User: The target is a Cro/Cl family transcriptional regulator from Pseudomonas.

Target sequence: MTYDEALKHFRTGRAIGDALRVTGSRVSQCRTAGGFSYPMQCVLEKESGGALVARREDDPAQALNDTAA

Starting minibinder: SDPPTPADLQRQDAMILLNAALDLIREKLARSSDPETRRQLREAGEAARRLMAAIPGRSGQDSKRLALEVMQRVRRAAQ

This is the structural model for those sequences.
């Protein structure tokens, strides 16, 4: 899921932080980084009951790791 | 007061995922009386706790990969 998709589901950055058990500062860092890591997305998928879907392509670090051939 | 490195952030992500895996284990144990399912969940919980203790000395990428494997194992239990 993208940051915007998570925000639409949970309504606030605080609610996202509560789901991840992290501070609002950490959530803000994820927003600035371009989204959540794939592990964090897996947690948000669980907490949303499957309404949000974890996707490796939505991880902002994924593009840096996928081109190693 | 050094800022977290990329590897520190990956370790934090792994810790976040493993805490969620332990919560899921507790939820599934509350719902399951099947001895095999309960054994699988207990073993996954032990693996999760061992990995959490080892994360400070482990690479960030390994911590992330292993934490994902633990969560997948917990999700598959009693599927």
């Amino acid at each position: 899921m993208t940051y915007d998709e998570a925000l639409k589901h949970f309504r606030t950055g605080r609610a996202i932080g509560d789901a991840l058990r992290v501070t609002g500062s950490r959530v803000s860092q994820c927003r600035t980084a371009g989204g959540f890591s794939y592990p964090m997305q897996c947690v948000l998928e669980k907490e949303s009951g499957g309404a949000l879907v974890a996707r490796r392509e939505d991880d902002p670090a994924q593009a840096l790791n996928d081109t190693a051939a | 007061s050094d800022p977290p490195t990329p590897a520190d952030l990956q370790r934090q992500d792994a810790m976040i995922l493993l805490n969620a895996a332990l919560d899921l284990i507790r939820e599934k144990l509350a719902r399951s009386s099947d001895p095999e399912t309960r054994r699988q969940l207990r073993e996954a919980g032990e693996a999760a706790r061992r990995l959490m203790a080892a994360i400070p000395g482990r690479s960030g990428q390994d911590s992330k990969r292993l934490a994902l494997e633990v969560m997948q194992r917990v999700r598959r239990a009693a599927q």

Reply: Every complex here is a model, and the binding outcomes drawn from it are predicted rather than measured.

User: What does I16F/E27Q do to the binder?

Reply: Computed binding goes down sharply. Originally, binder I16 rests against target L20 and V22, and binder E27 forms a salt bridge with target K46. The variant cannot be placed reliably, so crowding and the lost charge are only possible causes.

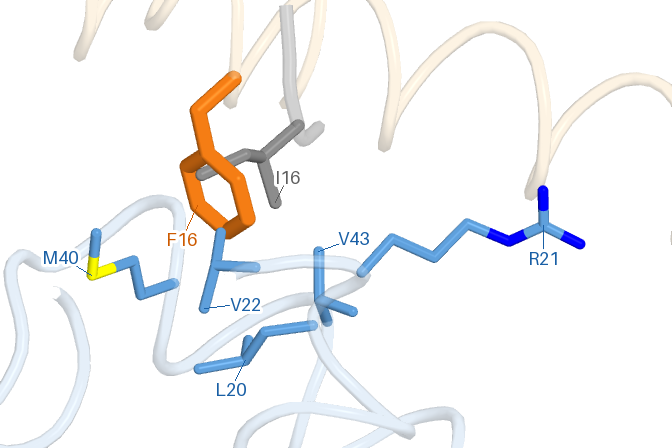
I16F, with the old side chain gray, the new one orange, and target L20, V22 and V43 among those in blue. Here and below, any dashes link polar atoms that lie close in one sampled model; the text counts only contacts that most of the models share.

User: And I16L/L68V?

Reply: This pair is expected to enhance affinity greatly, and becomes the parent for the next step. On binder helix 1, L16 keeps target V22 but leaves L20; on helix 3, the smaller V68 still meets target Y38. Hydrophobic fit may improve, but neither change can be credited alone.

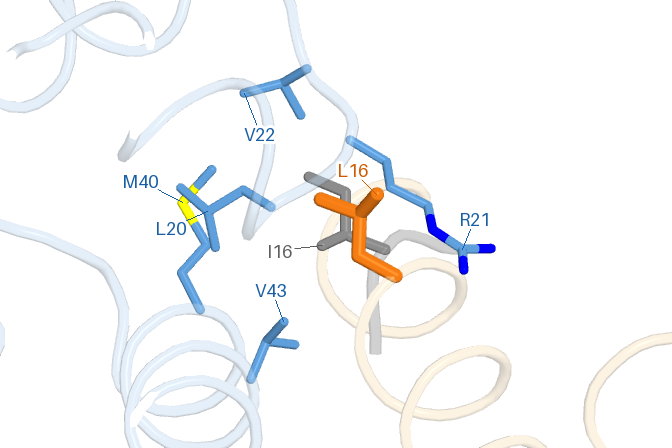
I16L near target L20, V22 and V43.

User: What about R58M/A78G?

Reply: Computed binding goes up, making this the parent. Both positions lie in binder loops and have no lasting contact with the target before or after, so the contacts don't explain the gain.

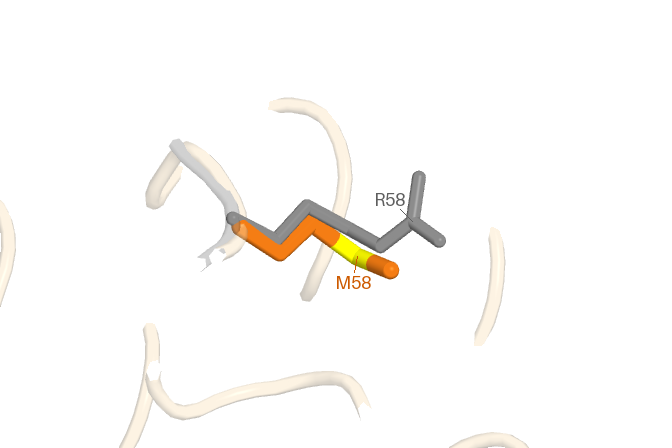
R58M, with no target residue near enough to draw.

User: How does K64Q fare?

Reply: It is expected to enhance affinity, and is carried forward. Both side chains lean from helix 3 onto target P39. A neutral residue may suit that nonpolar ring better than a charged one.

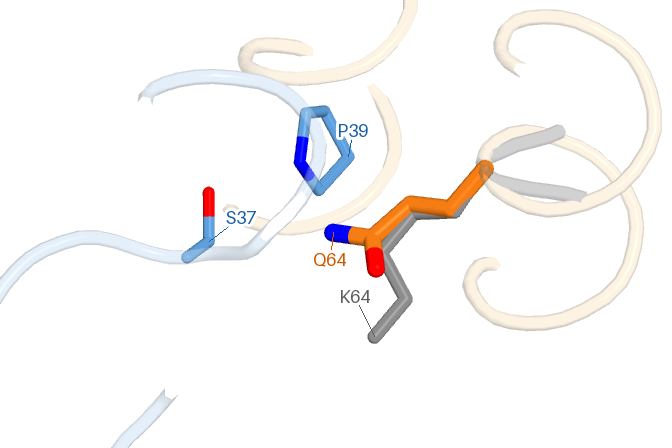
K64Q beside target S37 and P39.

User: What happens with D23I/R75Q?

Reply: Computed binding goes down, so the parent stays. Binder D23, on helix 1, loses its salt bridge to target R21, and binder R75, on helix 3, loses its bridge to target E45. Isoleucine only grazes the target and glutamine finds no stable partner, so apparently little compensates.

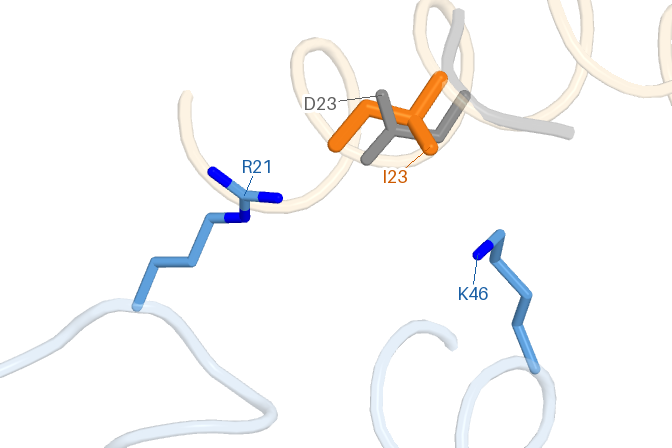
D23I beside target R21 and K46.

User: And L9D/L17F?

Reply: These changes are expected to reduce affinity greatly. In the parent's helix 1, L9 just brushes target R26, while L17 nestles among target P39, C42 and V43. Phenylalanine may overfill that patch, but the variant has no dependable binding arrangement to inspect.

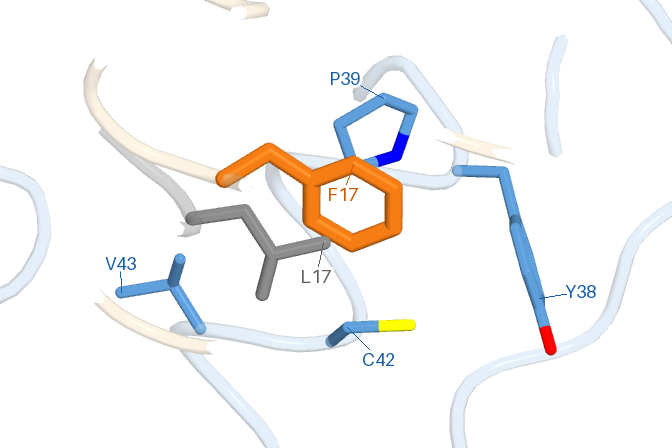
L17F near target Y38, P39, C42 and V43.

User: What about L9F/L17V at the same positions?

Reply: Computed binding drops steeply. Binder F9 lies against target R26, and binder V68 picks up target P39 and C42, but binder V17 no longer reaches C42. Leucine's length may matter more than the added contacts, though this step doesn't isolate it.

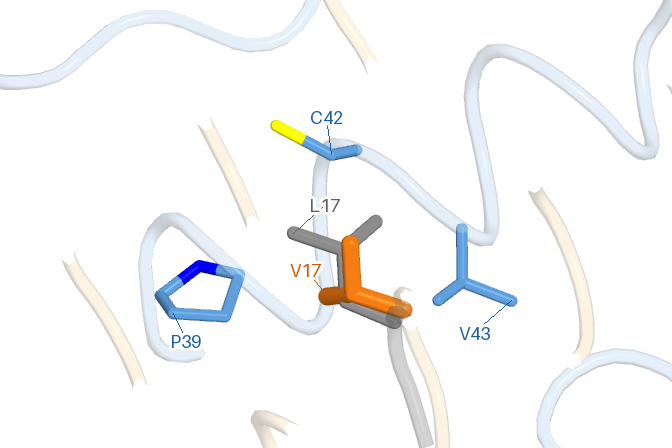
L17V near target P39, C42 and V43.

User: What does L24F/M71V do?

Reply: It is expected to reduce affinity. Binder L24 and M71, from helices 1 and 3, both touch target K46, whose long hydrocarbon stem suits nonpolar neighbors. F24 keeps that contact and the shorter V71 loses it, while binder D23 loses its bridge to target R21. Either loss could contribute.

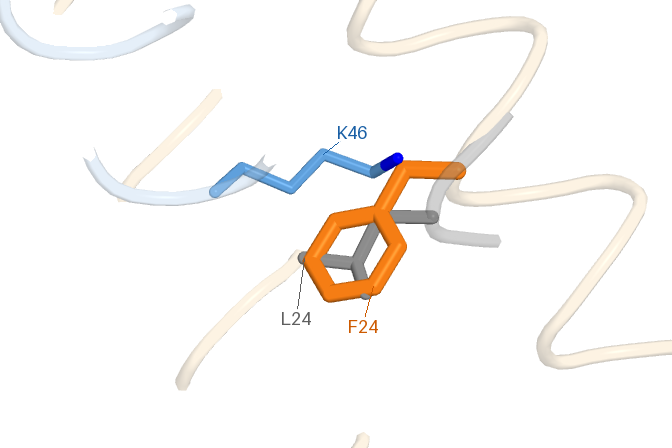
L24F beside target K46.

User: How about A20Y/V68E?

Reply: Computed binding falls far below the parent's. Binder A20, on helix 1, sits against target V43; tyrosine also reaches target K46 and hydrogen-bonds to E47. Binder E68 keeps target Y38 and adds a salt bridge to R56. However, binder L17 loses target V43, suggesting that the large ring disturbs the hydrophobic center.

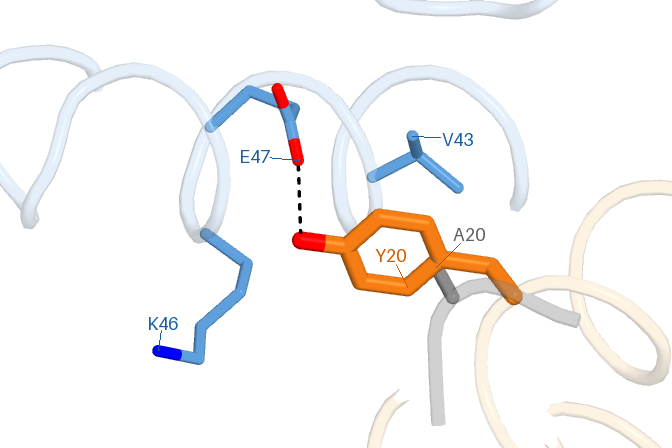
A20Y near target V43, K46 and E47.

User: And L16H/D23P?

Reply: A large reduction in affinity is expected, and the modeled placement is unreliable. Histidine brings polarity where leucine met target V22. Proline removes the charge that paired with target R21 and may distort helix 1.

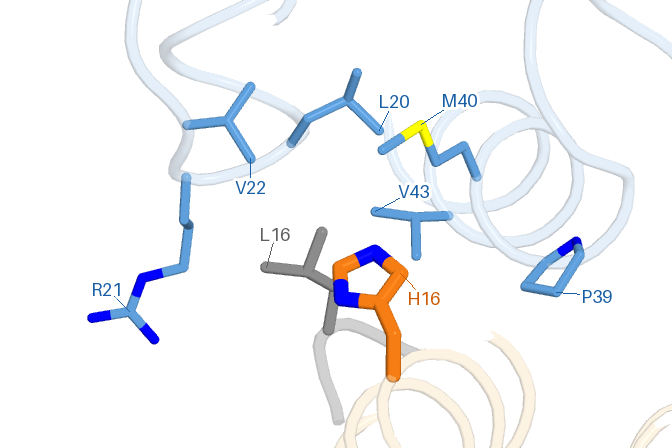
L16H near target L20, V22 and M40.

User: What follows from L9D/V68M?

Reply: Computed binding goes down a long way. Binder D9 still skims target R26 and binder M68 still meets target Y38, so these contacts explain little. Binder D23 now lies near target E47, where like charges may repel.

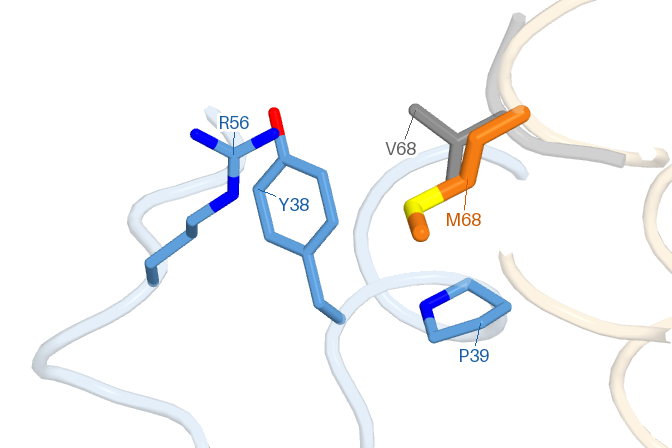
V68M near target Y38, P39 and R56.

User: What about L9V/R75M?

Reply: Computed binding is about level, and the parent is kept. Binder position 9 remains in marginal contact with target R26. Methionine gives up the salt bridge to target E45 and only brushes it, suggesting that this bridge is dispensable.

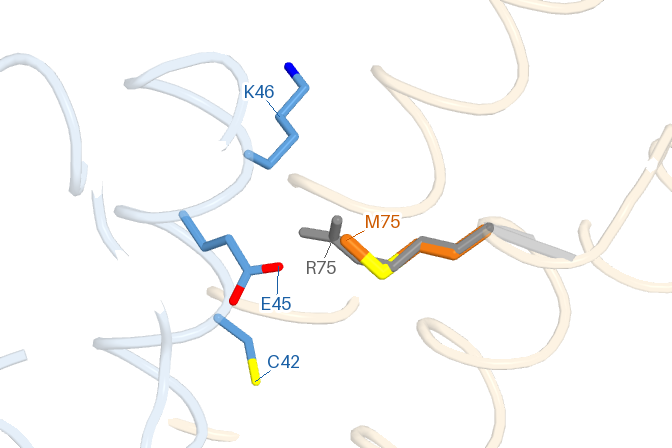
R75M near target C42, E45 and K46.

User: How does D13V/E27V fare?

Reply: It is expected to reduce affinity severely. In the parent's helix 1, D13 pairs with target R26, hydrogen-bonds to S37 and touches M40, while binder E27 pairs with target K46. Valine can make none of those polar bonds, which may be why no trustworthy complex emerges.

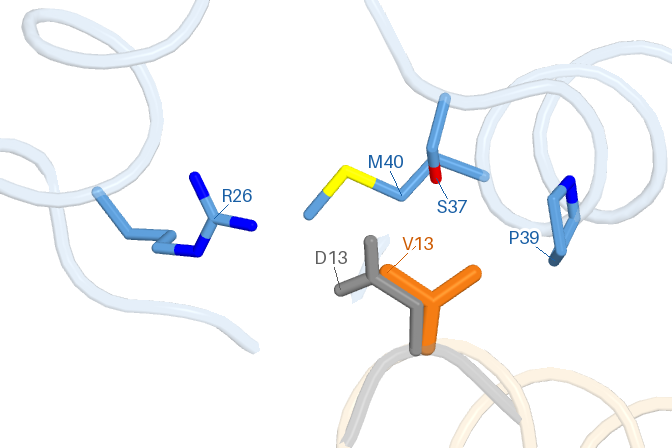
D13V, overlaid on the parent's pose, near target R26, S37 and M40.

User: And L16M/L24E?

Reply: Computed binding goes down. Binder M16 trades target V22 for L20, M40 and V43. Binder E24 still lies along target K46 but forms no salt bridge, so it may sacrifice hydrophobic character for little return.

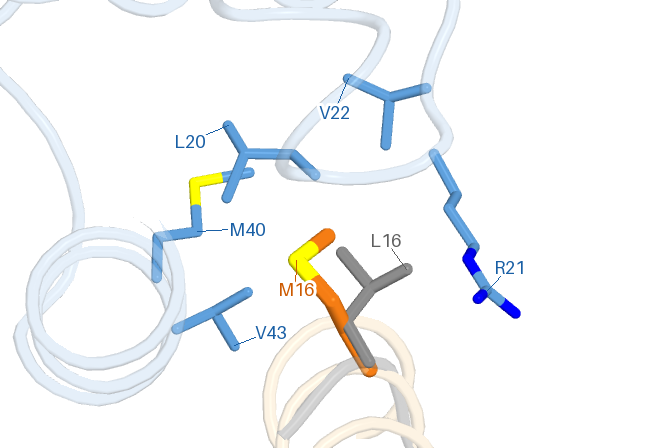
L16M near target L20, V22, M40 and V43.

User: What does D23E do alone?

Reply: Expected affinity is essentially unchanged, so the parent stands. The longer acid bridges to both target R21 and K46 but also approaches target E47, and attraction and repulsion may cancel.

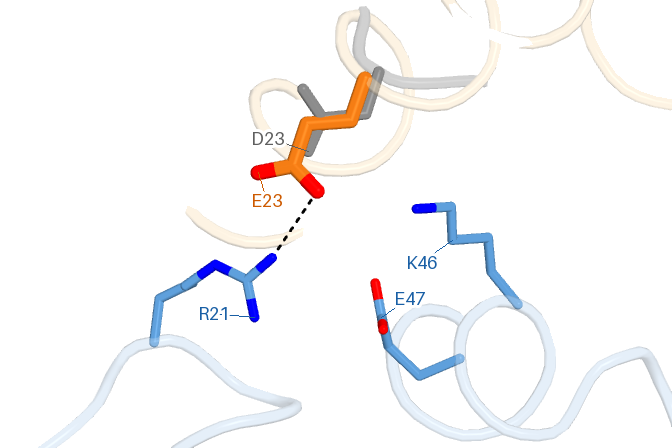
D23E near target R21, K46 and E47.

User: And D13S/A20Y?

Reply: Computed binding goes down sharply. Binder S13 keeps the hydrogen bond to target S37 but loses the bridge to R26. Binder Y20 again reaches target K46 and E47, while binder L17 loses target V43 and binder L16 shifts off target V22. Both lost charge and added bulk are plausible causes.

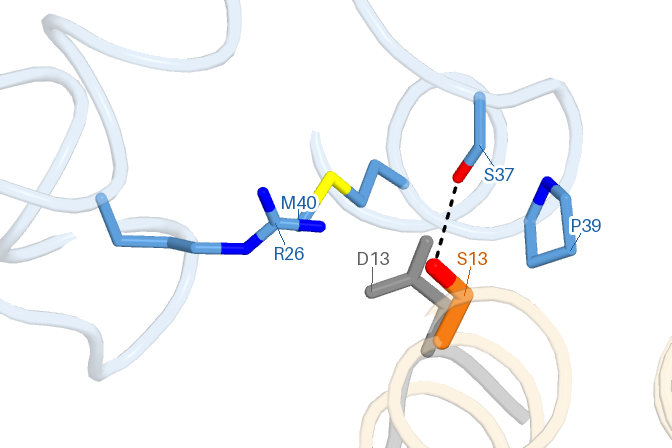
D13S near target R26, S37 and P39.

User: Which design comes out best, and what does this target want?

Reply: The best carries I16L/R58M/K64Q/L68V/A78G, with a confidently modeled interface and computed binding far above the start.

Its sequence: SDPPTPADLQRQDAMLLLNAALDLIREKLARSSDPETRRQLREAGEAARRLMAAIPGMSGQDSQRLAVEVMQRVRRAGQ

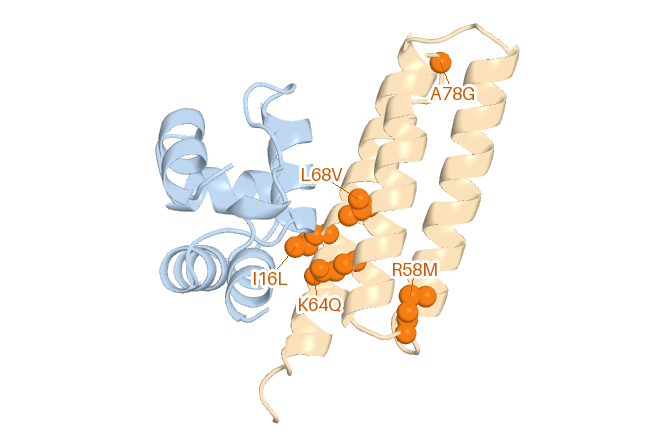
The final complex, with the target pale blue, the binder pale orange, and side chains that differ from the start as orange spheres.

The predictions favor a center of modestly sized hydrophobic side chains: binder L16 on target V22, binder L17 among target P39, C42 and V43, and a small binder A20 against target V43. From helix 3, they favor V68 on target Y38 and neutral Q64 on target P39. Binder L24 and M71 supply nonpolar contact with target K46.

Around this center, they favor acids at binder positions 13, 23 and 27, facing target R26, R21 and K46 respectively. Either acid serves at 23, and the salt bridge from binder R75 appears optional.

They disfavor aromatic rings at binder positions 16, 17, 20 and 24, shorter side chains at 17 and 71, proline within helix 1, aspartate at 9, and removal of the interface acids. These cautions all come from paired changes, so each position's share remains an inference.